# Side-chain changes in an antibody Fv against a Salinicoccus phosphotransferase

The binder covers a largely helical surface of phosphoenolpyruvate–glycerone phosphotransferase from Salinicoccus, where a hydrophobic patch lies beside a short glycine-containing loop and a charged helix. The binder is an antibody Fv with heavy (HC) and light (LC) variable domains, each numbered sequentially rather than by an antibody scheme. All structures and binding outcomes here are predicted, not measured.

Target: MADILIISHSSKIAEGTKALVEQMAKDVTIHASGGVDGEIGTNIDQISEMLGSTGDDTICFYDIGSSLMNLEMAVEMYDGPHSVHISKAPLVEGSFLAGVESSVGTGTEDILEKLDEMKK

Starting design: VH: QVQLQQSGAELMKPGASVKISCKATGYDLAWFPLEWVKQRPGHGLEWIGEIFAVLDVINYNEKFKGKATFTADTSSNTAYMQLSSLTSEDSAVYYCARREIGDKPTLGYWGQGTSVTVSS VL: DIKMTQSPSSMYASLGERVTITCKASQDIEDVLSWFQQKPGKSPKTLIYRASDLDDGVPSRFSGSGSGQDYSLTISSLEYEDMGIYYCLQNYRTPLTFGSGTKLEIK

The predicted pose of the binder on its target:
């Protein structure tokens, strides 16, 4: 069951997206990271911590392209036992689809294929 | 409470098209993937594809690409499958089924089936 | 595509008998397997999901087991109402694929 990591420059967007996905995707582990000291931004240390605590393969989502840089760096530094994937699907719609699919046991590679079709 | 009501039996000529409806009551059809399944005597059950209307996501079994087309009308809470260029191989019972999400990942609710007969 | 090999294709059993039906997947499907019962003229009904979890309202004489590629449905003591066709389904990877079915008839 793939884990989901939601990255936004806004803590409210990250937490709100997590809350939305949790309504439909029971038992899926969803991590949300957003904001720096109450301001807009991303926190690579927080992202790295969340990746280090994942229990399965992880699919990551981001909103604004500049949050991708910190996410990519955190993924490059990741040396854990699971695969980590960054999706280009829209943050809300993509993480929702991934959450629903993960909750029913869909394999990670199949989820990623579905997400790739969505980004258009 | 949750019900899927399909349209009635169809007797069709080769080369024609048919549109099967699946009306949902007791829930909002848009928020759950809807599966379409074909059953011919001696051939068991075949998955045709699925539609997840809230996300506008449609997945077809490659075998049925060009044969089947899915749509949904969320205002009437009704999904549709159109079968084109009918042949005798399309004579079957067709089901819609709701894919459950969360803690019971199965096809939990099925329509009653729609018989399509294509005359020779 | 993941092929589901279901066995037997048909069987004839007595009331009270223990019945076992098997499905083998062509690859590991991580327990993402359901069992369905279809009675004549009716749509399929879920019995088991996630390989071993009993659906609501399904009699406790039904059980599922297995992992990886090999899965089984067991009826501990066959009852008359259990006559019908049984299918497995994998929902691990698109396209979703069913076993070919097992027709269960009672002596």
């Amino acid at each position: 069951m793939a884990d989901i990591l939601i990255i936004s420059h806004s803590s409210k967007i990250a937490e709100g997206t997590k809350a939305l996905v949790e309504q439909m995707a029971k038992d899926v582990t969803i991590h949300a990271s957003g904001g720096v000291d109450g301001e807009i931004g991303t926190n690579i240390d927080q992202i790295s911590e969340m990746l280090g605590s994942t229990g399965d393969d992880t699919i990551c989502f981001y909103d604004i392209g500049s949050s991708l840089m910190n996410l990519e760096m955190a993924v490059e530094m990741y040396d854990g036992p699971h695969s980590v994937h960054i999706s280009k699907a829209p943050l809300v719609e993509g993480s929702f689809l991934a959450g629903v699919e993960s909750s029913v046991g869909t394999g990670t590679e199949d989820i990623l294929e579905k997400l790739d079709e969505m980004k258009k | 409470q949750v019900q899927l009501q399909q349209s009635g039996a169809e007797l069709m000529k080769p080369g024609a098209s048919v549109k099967i409806s699946c009306k949902a009551t007791g829930y909002d059809l848009a928020w759950f993937p809807l599966e379409w399944v074909k059953q011919r005597p001696g051939h068991g059950l075949e998955w045709i594809g699925e539609i997840f209307a809230v996300l506008d996501v449609i997945n077809y079994n490659e075998k049925f690409k060009g044969k089947a087309t899915f749509t949904a009308d969320t205002s009437s809470n009704t999904a549709y499958m159109q079968l084109s260029s009918l042949t005798s191989e399309d004579s079957a019972v067709y089901y819609c089924a709701r894919r459950e999400i969360g803690d019971k990942p199965t096809l939990g609710y099925w329509g009653q089936g729609t018989s399509v007969t294509v005359s020779s | 595509d993941i092929k589901m090999t279901q066995s037997p294709s048909s069987m004839y059993a007595s009331l009270g008998e223990r019945v076992t039906i098997t499905c083998k997947a062509s690859q590991d499907i991580e327990d993402v397997l359901s069992w369905f019962q279809q009675k004549p003229g009716k749509s399929p009904k879920t019995l088991i999901y996630r390989a071993s979890d009993l659906d609501d309202g399904v009699p406790s004489r039904f059980s599922g087991s297995g992992s990886g590629q090999d899965y089984s449905l067991t009826i501990s003591s066959l009852e008359y109402e259990d006559m019908g066709i049984y299918y497995c389904l994998q929902n691990y990877r698109t396209p979703l694929t069913f076993g070919s079915g097992t027709k269960l008839e009672i002596k």

At the start, HC Trp31, Phe52, Leu55, Ile101 and Pro105 cover the patch formed by target Met24, Phe96, Leu97, Val100 and Val104. HC Glu50 and Arg99 form salt bridges with target Lys114 and Glu101, respectively. The LC meets the target loop at Gly105 and Gly107 and the charged helix at Glu109, Asp110 and Glu113. Each round makes one change to the best design so far.

## 1. HC p.Val57Gly

Against the target, HC p.Val57Gly makes for a worse predicted binder. This CDR-H2 valine only grazes target Met118, and glycine has no stable contact. So marginal a contact hardly explains the result, though glycine may also loosen the backbone. Valine stays.

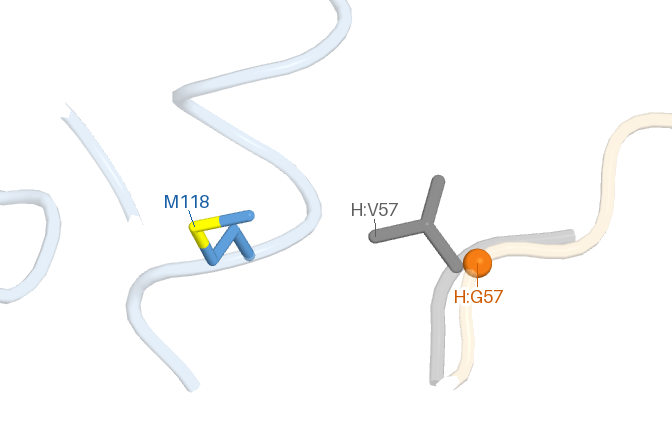
HC p.Val57Gly near target Met118, with the old side chain in gray, the new residue in orange and the target in blue. Throughout, dashed lines are the polar contacts of just the one model drawn; the discussion ignores those that don't recur across predictions.

## 2. LC p.Tyr92Val

Relative to the best design so far, LC p.Tyr92Val weakens the modelled association. Either residue in this CDR-L3 position makes a backbone-to-backbone hydrogen bond with target Gly107, but only tyrosine also rests against it. Glycine leaves its backbone exposed, and a broad ring probably covers it better than a short, branched side chain. Tyrosine is retained.

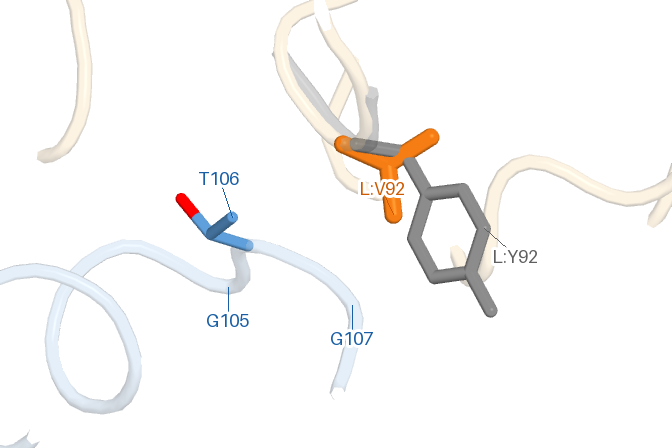
LC p.Tyr92Val beside target Gly105, Thr106 and Gly107.

## 3. LC p.Asn91Tyr

The predicted affinity of the LC p.Asn91Tyr variant comes out ahead of the best design so far. Both asparagine and tyrosine at this CDR-L3 site only brush target Val104 and Thr106, so the contacts do not explain the gain. The change is carried forward.

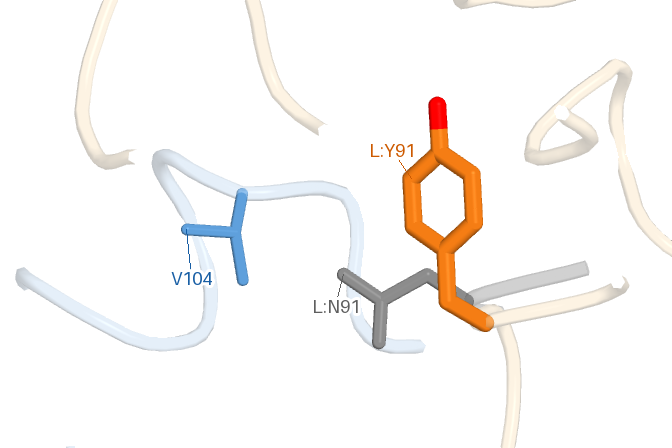
LC p.Asn91Tyr near target Val104.

## 4. HC p.Glu50Val

The HC p.Glu50Val change severely hurts predicted binding. The CDR-H2 glutamate forms a salt bridge with target Lys114, despite lying near the like-charged target Glu101. With valine, the Fv cannot be placed reliably on the target. This suggests that the acidic group contributes more than the nearby repulsion costs, and glutamate stays.

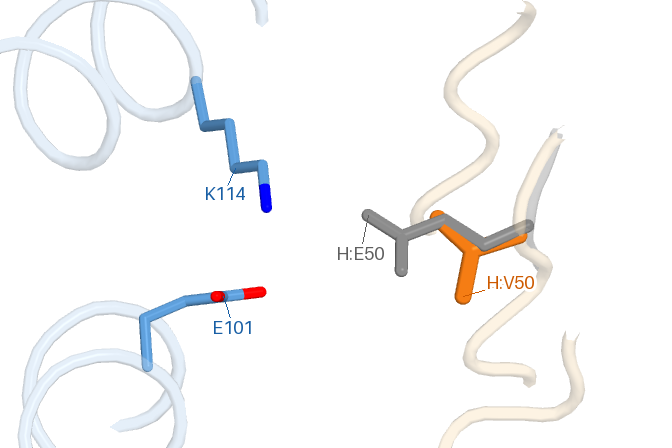
HC p.Glu50Val laid onto the earlier design's pose, with target Glu101 and Lys114.

## 5. LC p.Val32Tyr

With LC p.Val32Tyr, the Fv is expected to be a far poorer binder than the best design so far. Valine in CDR-L1 sits against target Gly105, whereas the tyrosine variant has no dependable binding geometry. A rigid aromatic ring may not fit so close to the target loop. The change is dropped.

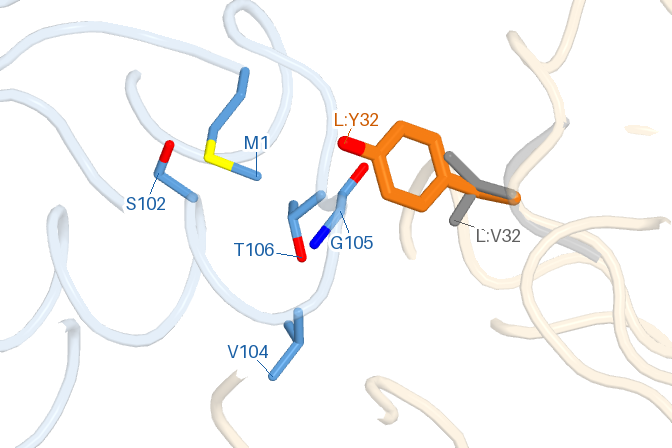
LC p.Val32Tyr laid onto the earlier design's pose, with target Met1, Ser102, Val104, Gly105 and Thr106.

## 6. HC p.Arg99Tyr

HC p.Arg99Tyr makes for a much worse binder in the prediction. The CDR-H3 arginine pairs with target Glu101 and hydrogen-bonds to target Thr106, although the positive target Lys114 is close. The variant adopts a different pose, in which tyrosine contacts target His9, Asp63 and Ile64 and hydrogen-bonds to His9 and the Gly65 backbone. The original site apparently suits a long, flexible, charged side chain better than a ring, and arginine is kept.

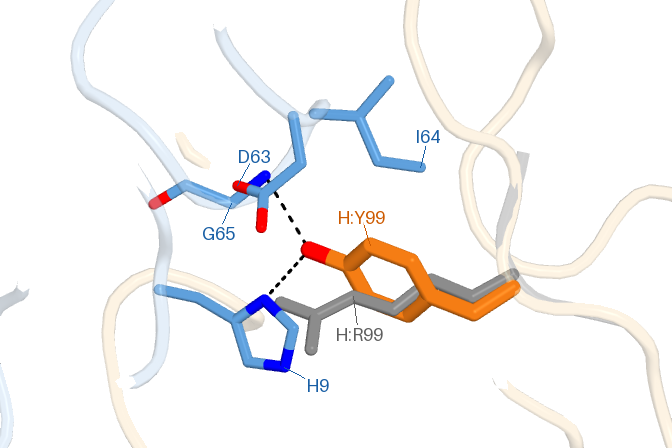
HC p.Arg99Tyr with the old binder laid onto the new pose, beside target His9, Asp63, Ile64 and Gly65.

## 7. HC p.Phe52Tyr

Compared with the best design so far, HC p.Phe52Tyr weakens the computed association. Phenylalanine in CDR-H2 lies against target Phe96, Leu97 and Val100. Tyrosine keeps Leu97 and Val100 and adds packing and a hydrogen bond with target Glu101, but loses Phe96. HC Phe32 also leaves target Met24. The polar gain seems not to repay the lost hydrophobic contact, and phenylalanine stays.

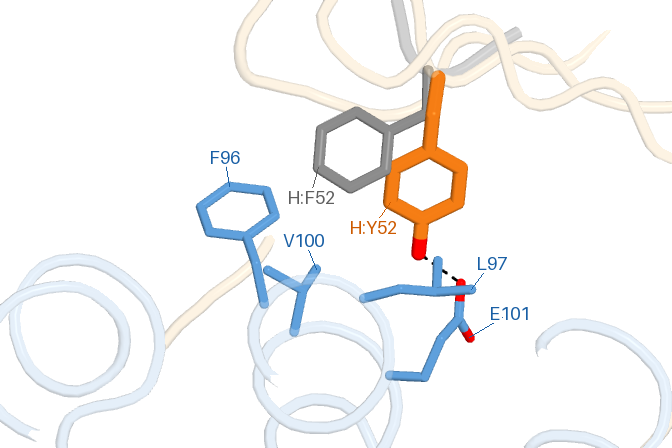
HC p.Phe52Tyr among target Phe96, Leu97, Val100 and Glu101.

## 8. LC p.Val32Gln

Set against the best design so far, the modelled affinity of LC p.Val32Gln comes out ahead. Glutamine preserves the CDR-L1 contact with target Gly105, perhaps because it can bend where tyrosine cannot. New packing joins HC Trp31 to target Met24, HC Arg99 to target Val104, and LC Tyr91 to target Gly105.

HC Arg99 loses its salt bridge with target Glu101, and LC Arg50 its hydrogen bond to the target Ser103 backbone. The broader packing appears to outweigh these losses. The change is carried forward alongside LC Tyr91.

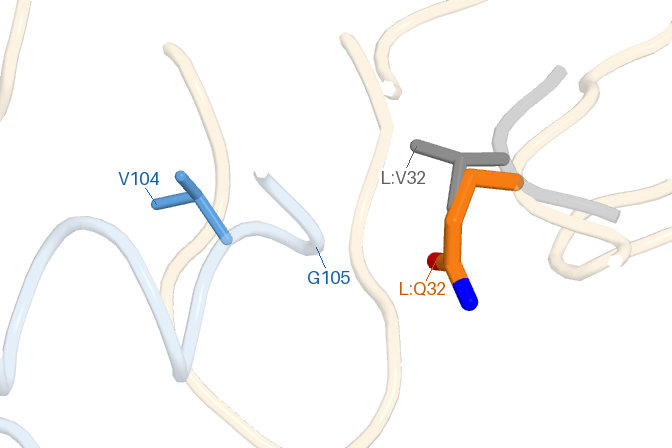
LC p.Val32Gln beside target Val104 and Gly105.

## 9. HC p.Ile101Tyr

The HC p.Ile101Tyr change is predicted to hurt binding greatly. Isoleucine in CDR-H3 spans target Met24, Val100 and Val104, while tyrosine misses Val104. HC Arg99 also leaves that valine and regains its salt bridge with target Glu101. HC Phe32 and Pro33 lose target Met24 and Val100, respectively. The bulky ring probably disturbs the fit of its neighbours, and the change is discarded.

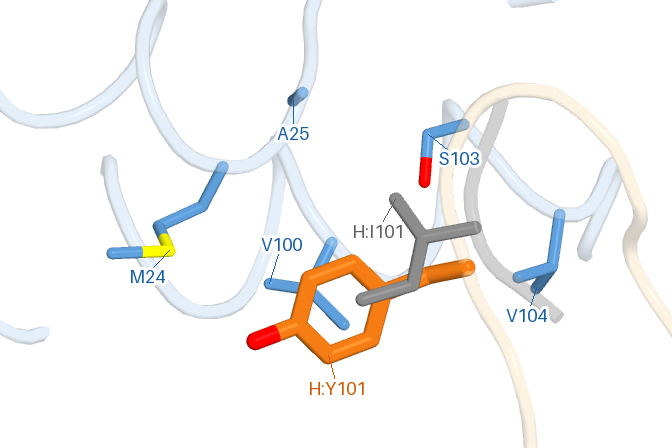
HC p.Ile101Tyr with target Met24, Ala25, Val100, Ser103 and Val104.

## 10. HC p.Gly102Lys

HC p.Gly102Lys is expected to give a much poorer binder than the best design so far. The backbone of this CDR-H3 glycine hydrogen-bonds to target Ser103. Lysine instead bonds to the target Gln23 backbone and leans on target Met24.

Salt bridges form from HC Arg99, HC Asp103 and LC Arg93 to target Glu101, Lys26 and Glu109, respectively. However, HC Trp31, Pro33 and Arg99 lose their packing against target Met24, Val100 and Val104. Added charge pairs seem a poor substitute for the close approach that glycine permits, and glycine stays.

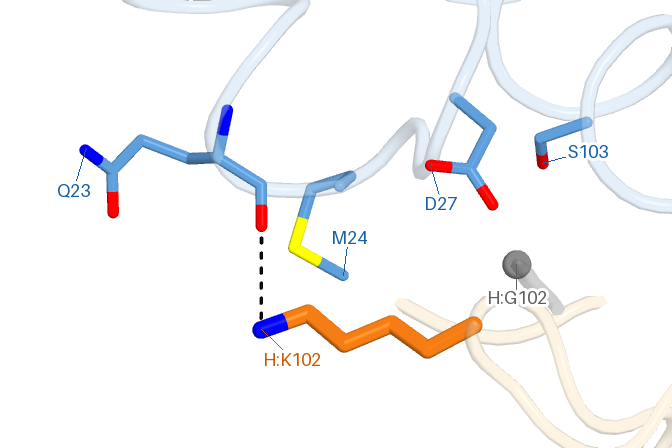
HC p.Gly102Lys with target Gln23, Met24, Asp27 and Ser103.

## 11. HC p.Leu55Asp

Against the target, HC p.Leu55Asp makes for a far worse modelled binder. The CDR-H2 leucine nestles against target Glu93, Phe96 and Leu97, while the aspartate variant yields no trustworthy pose. Aspartate would put a negative charge against nonpolar side chains and beside another acid, which plausibly accounts for the loss. Leucine is retained.

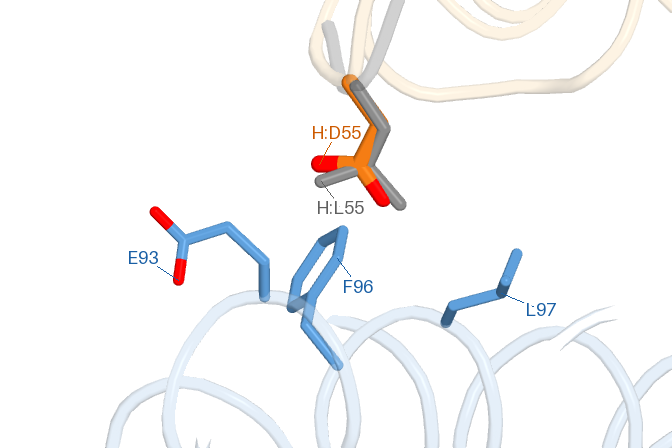
HC p.Leu55Asp laid onto the earlier design's pose, with target Glu93, Phe96 and Leu97.

## 12. HC p.Asp103Trp

Relative to the best design so far, HC p.Asp103Trp sharply weakens the predicted association. Aspartate in CDR-H3 scarcely reaches target Asp27, and tryptophan makes fuller contact with it. Elsewhere, HC Ile101 loses target Val104 and LC Thr94 loses target Lys114. Accommodating the large ring may unsettle the rest of the interface. Aspartate stays.

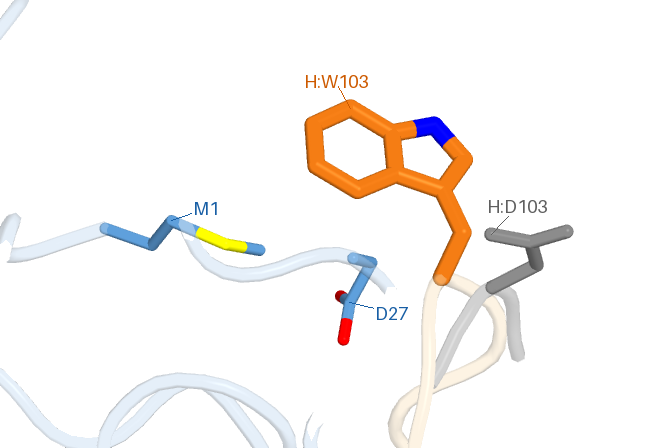
HC p.Asp103Trp near target Met1 and Asp27.

## 13. HC p.Pro33Ser

The computed affinity of HC p.Pro33Ser falls behind that of the best design so far. Proline in CDR-H1 rests on target Val100, whereas serine has no lasting target contact. HC Trp31 also loses target Met24, and HC Ile101 loses target Val100. Proline probably supplies both a nonpolar surface and a useful loop shape, and it is kept.

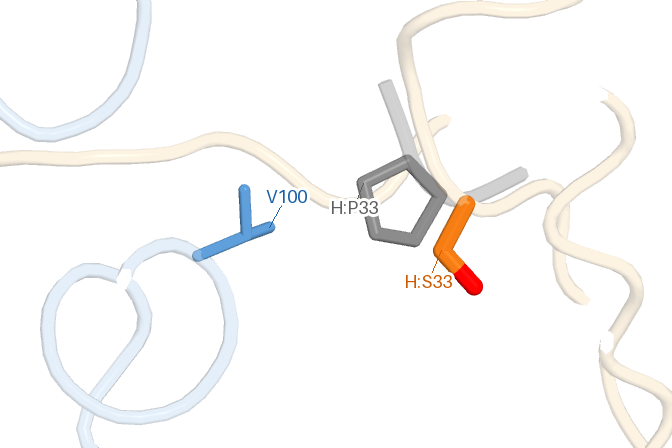
HC p.Pro33Ser beside target Val100.

## 14. HC p.Phe52Trp

The HC p.Phe52Trp change badly hurts modelled binding. Phenylalanine in CDR-H2 fits against target Phe96, Leu97 and Val100, but tryptophan leaves the placement of the Fv uncertain. Together with the tyrosine result, this suggests a site with little tolerance for a larger or more polar ring. Phenylalanine again stays.

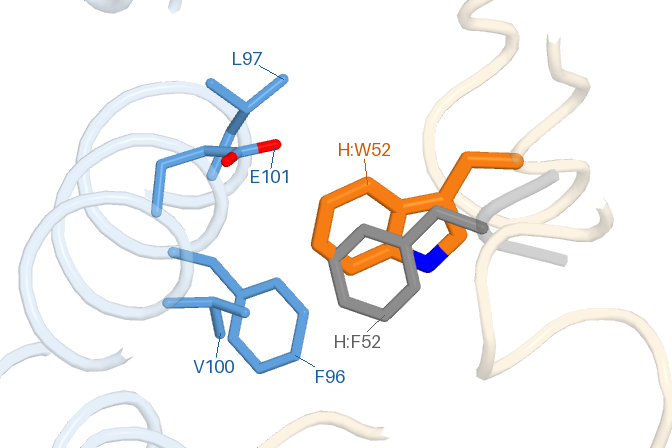
HC p.Phe52Trp with target Phe96, Leu97, Val100 and Glu101.

## 15. HC p.Ile101Pro

With HC p.Ile101Pro, the Fv is expected to bind better than the best design so far. Proline gives up isoleucine's contact with target Val100 but keeps Met24 and, unlike tyrosine, Val104. LC Thr94 no longer packs against target Lys114. These losses do not explain a gain, though the compact ring may hold CDR-H3 in a suitable shape. The change is kept.

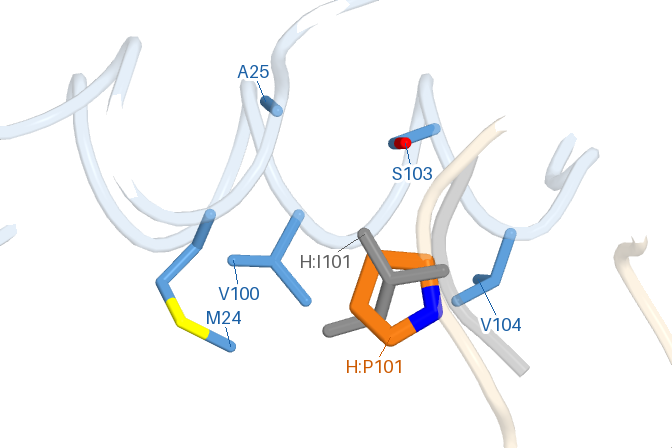
HC p.Ile101Pro with target Met24, Ala25, Val100, Ser103 and Val104.

## The resulting design

The best design overall combines HC p.Ile101Pro with LC p.Val32Gln/p.Asn91Tyr. It is predicted to bind far better than the starting design, and its interface is modelled with confidence.

Final design: VH: QVQLQQSGAELMKPGASVKISCKATGYDLAWFPLEWVKQRPGHGLEWIGEIFAVLDVINYNEKFKGKATFTADTSSNTAYMQLSSLTSEDSAVYYCARREPGDKPTLGYWGQGTSVTVSS VL: DIKMTQSPSSMYASLGERVTITCKASQDIEDQLSWFQQKPGKSPKTLIYRASDLDDGVPSRFSGSGSGQDYSLTISSLEYEDMGIYYCLQYYRTPLTFGSGTKLEIK

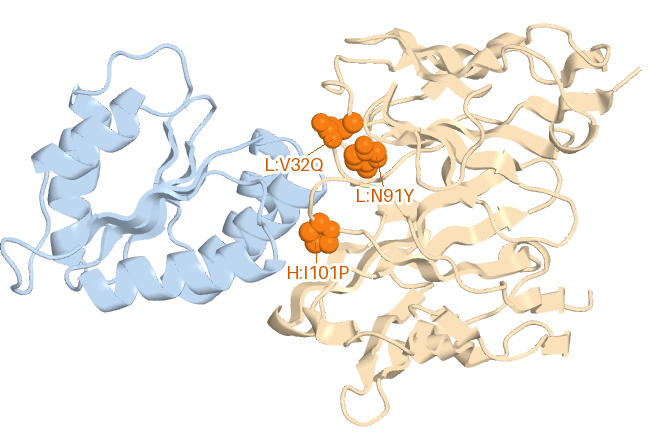
The whole final complex, with the target in pale blue, the binder in pale orange and the side chains that differ from the start as orange spheres.

## What the target wants from a binder

The predictions favor closely fitted nonpolar side chains over the hydrophobic patch. HC Trp31, Pro33, Phe52 and Leu55 together cover target Phe96, Leu97 and Val100. A compact residue at HC 101, with proline the best of those tried, spans target Met24 and Val104, while HC Gly102 brings its backbone to target Ser103.

Around the target loop, they favor tyrosines at LC 91 and 92 and a flexible glutamine at LC 32. On the charged helix, the preferred design offers complementary partners: HC Glu50 for target Lys114, LC Arg93 for target Asp110 and Glu113, and hydrogen bonds from LC Thr94 to target Asp110. Arginine is favored over tyrosine at HC 99, even though its salt bridge is absent from the final design.

The predictions disfavor new or larger aromatic rings at LC 32 and HC 52, 99, 101 and 103, as well as aspartate at HC 55, glycine at HC 57, lysine at HC 102 and removal of the acid at HC 50. Above all, they argue against gaining hydrogen bonds or salt bridges at the expense of packing on the hydrophobic patch.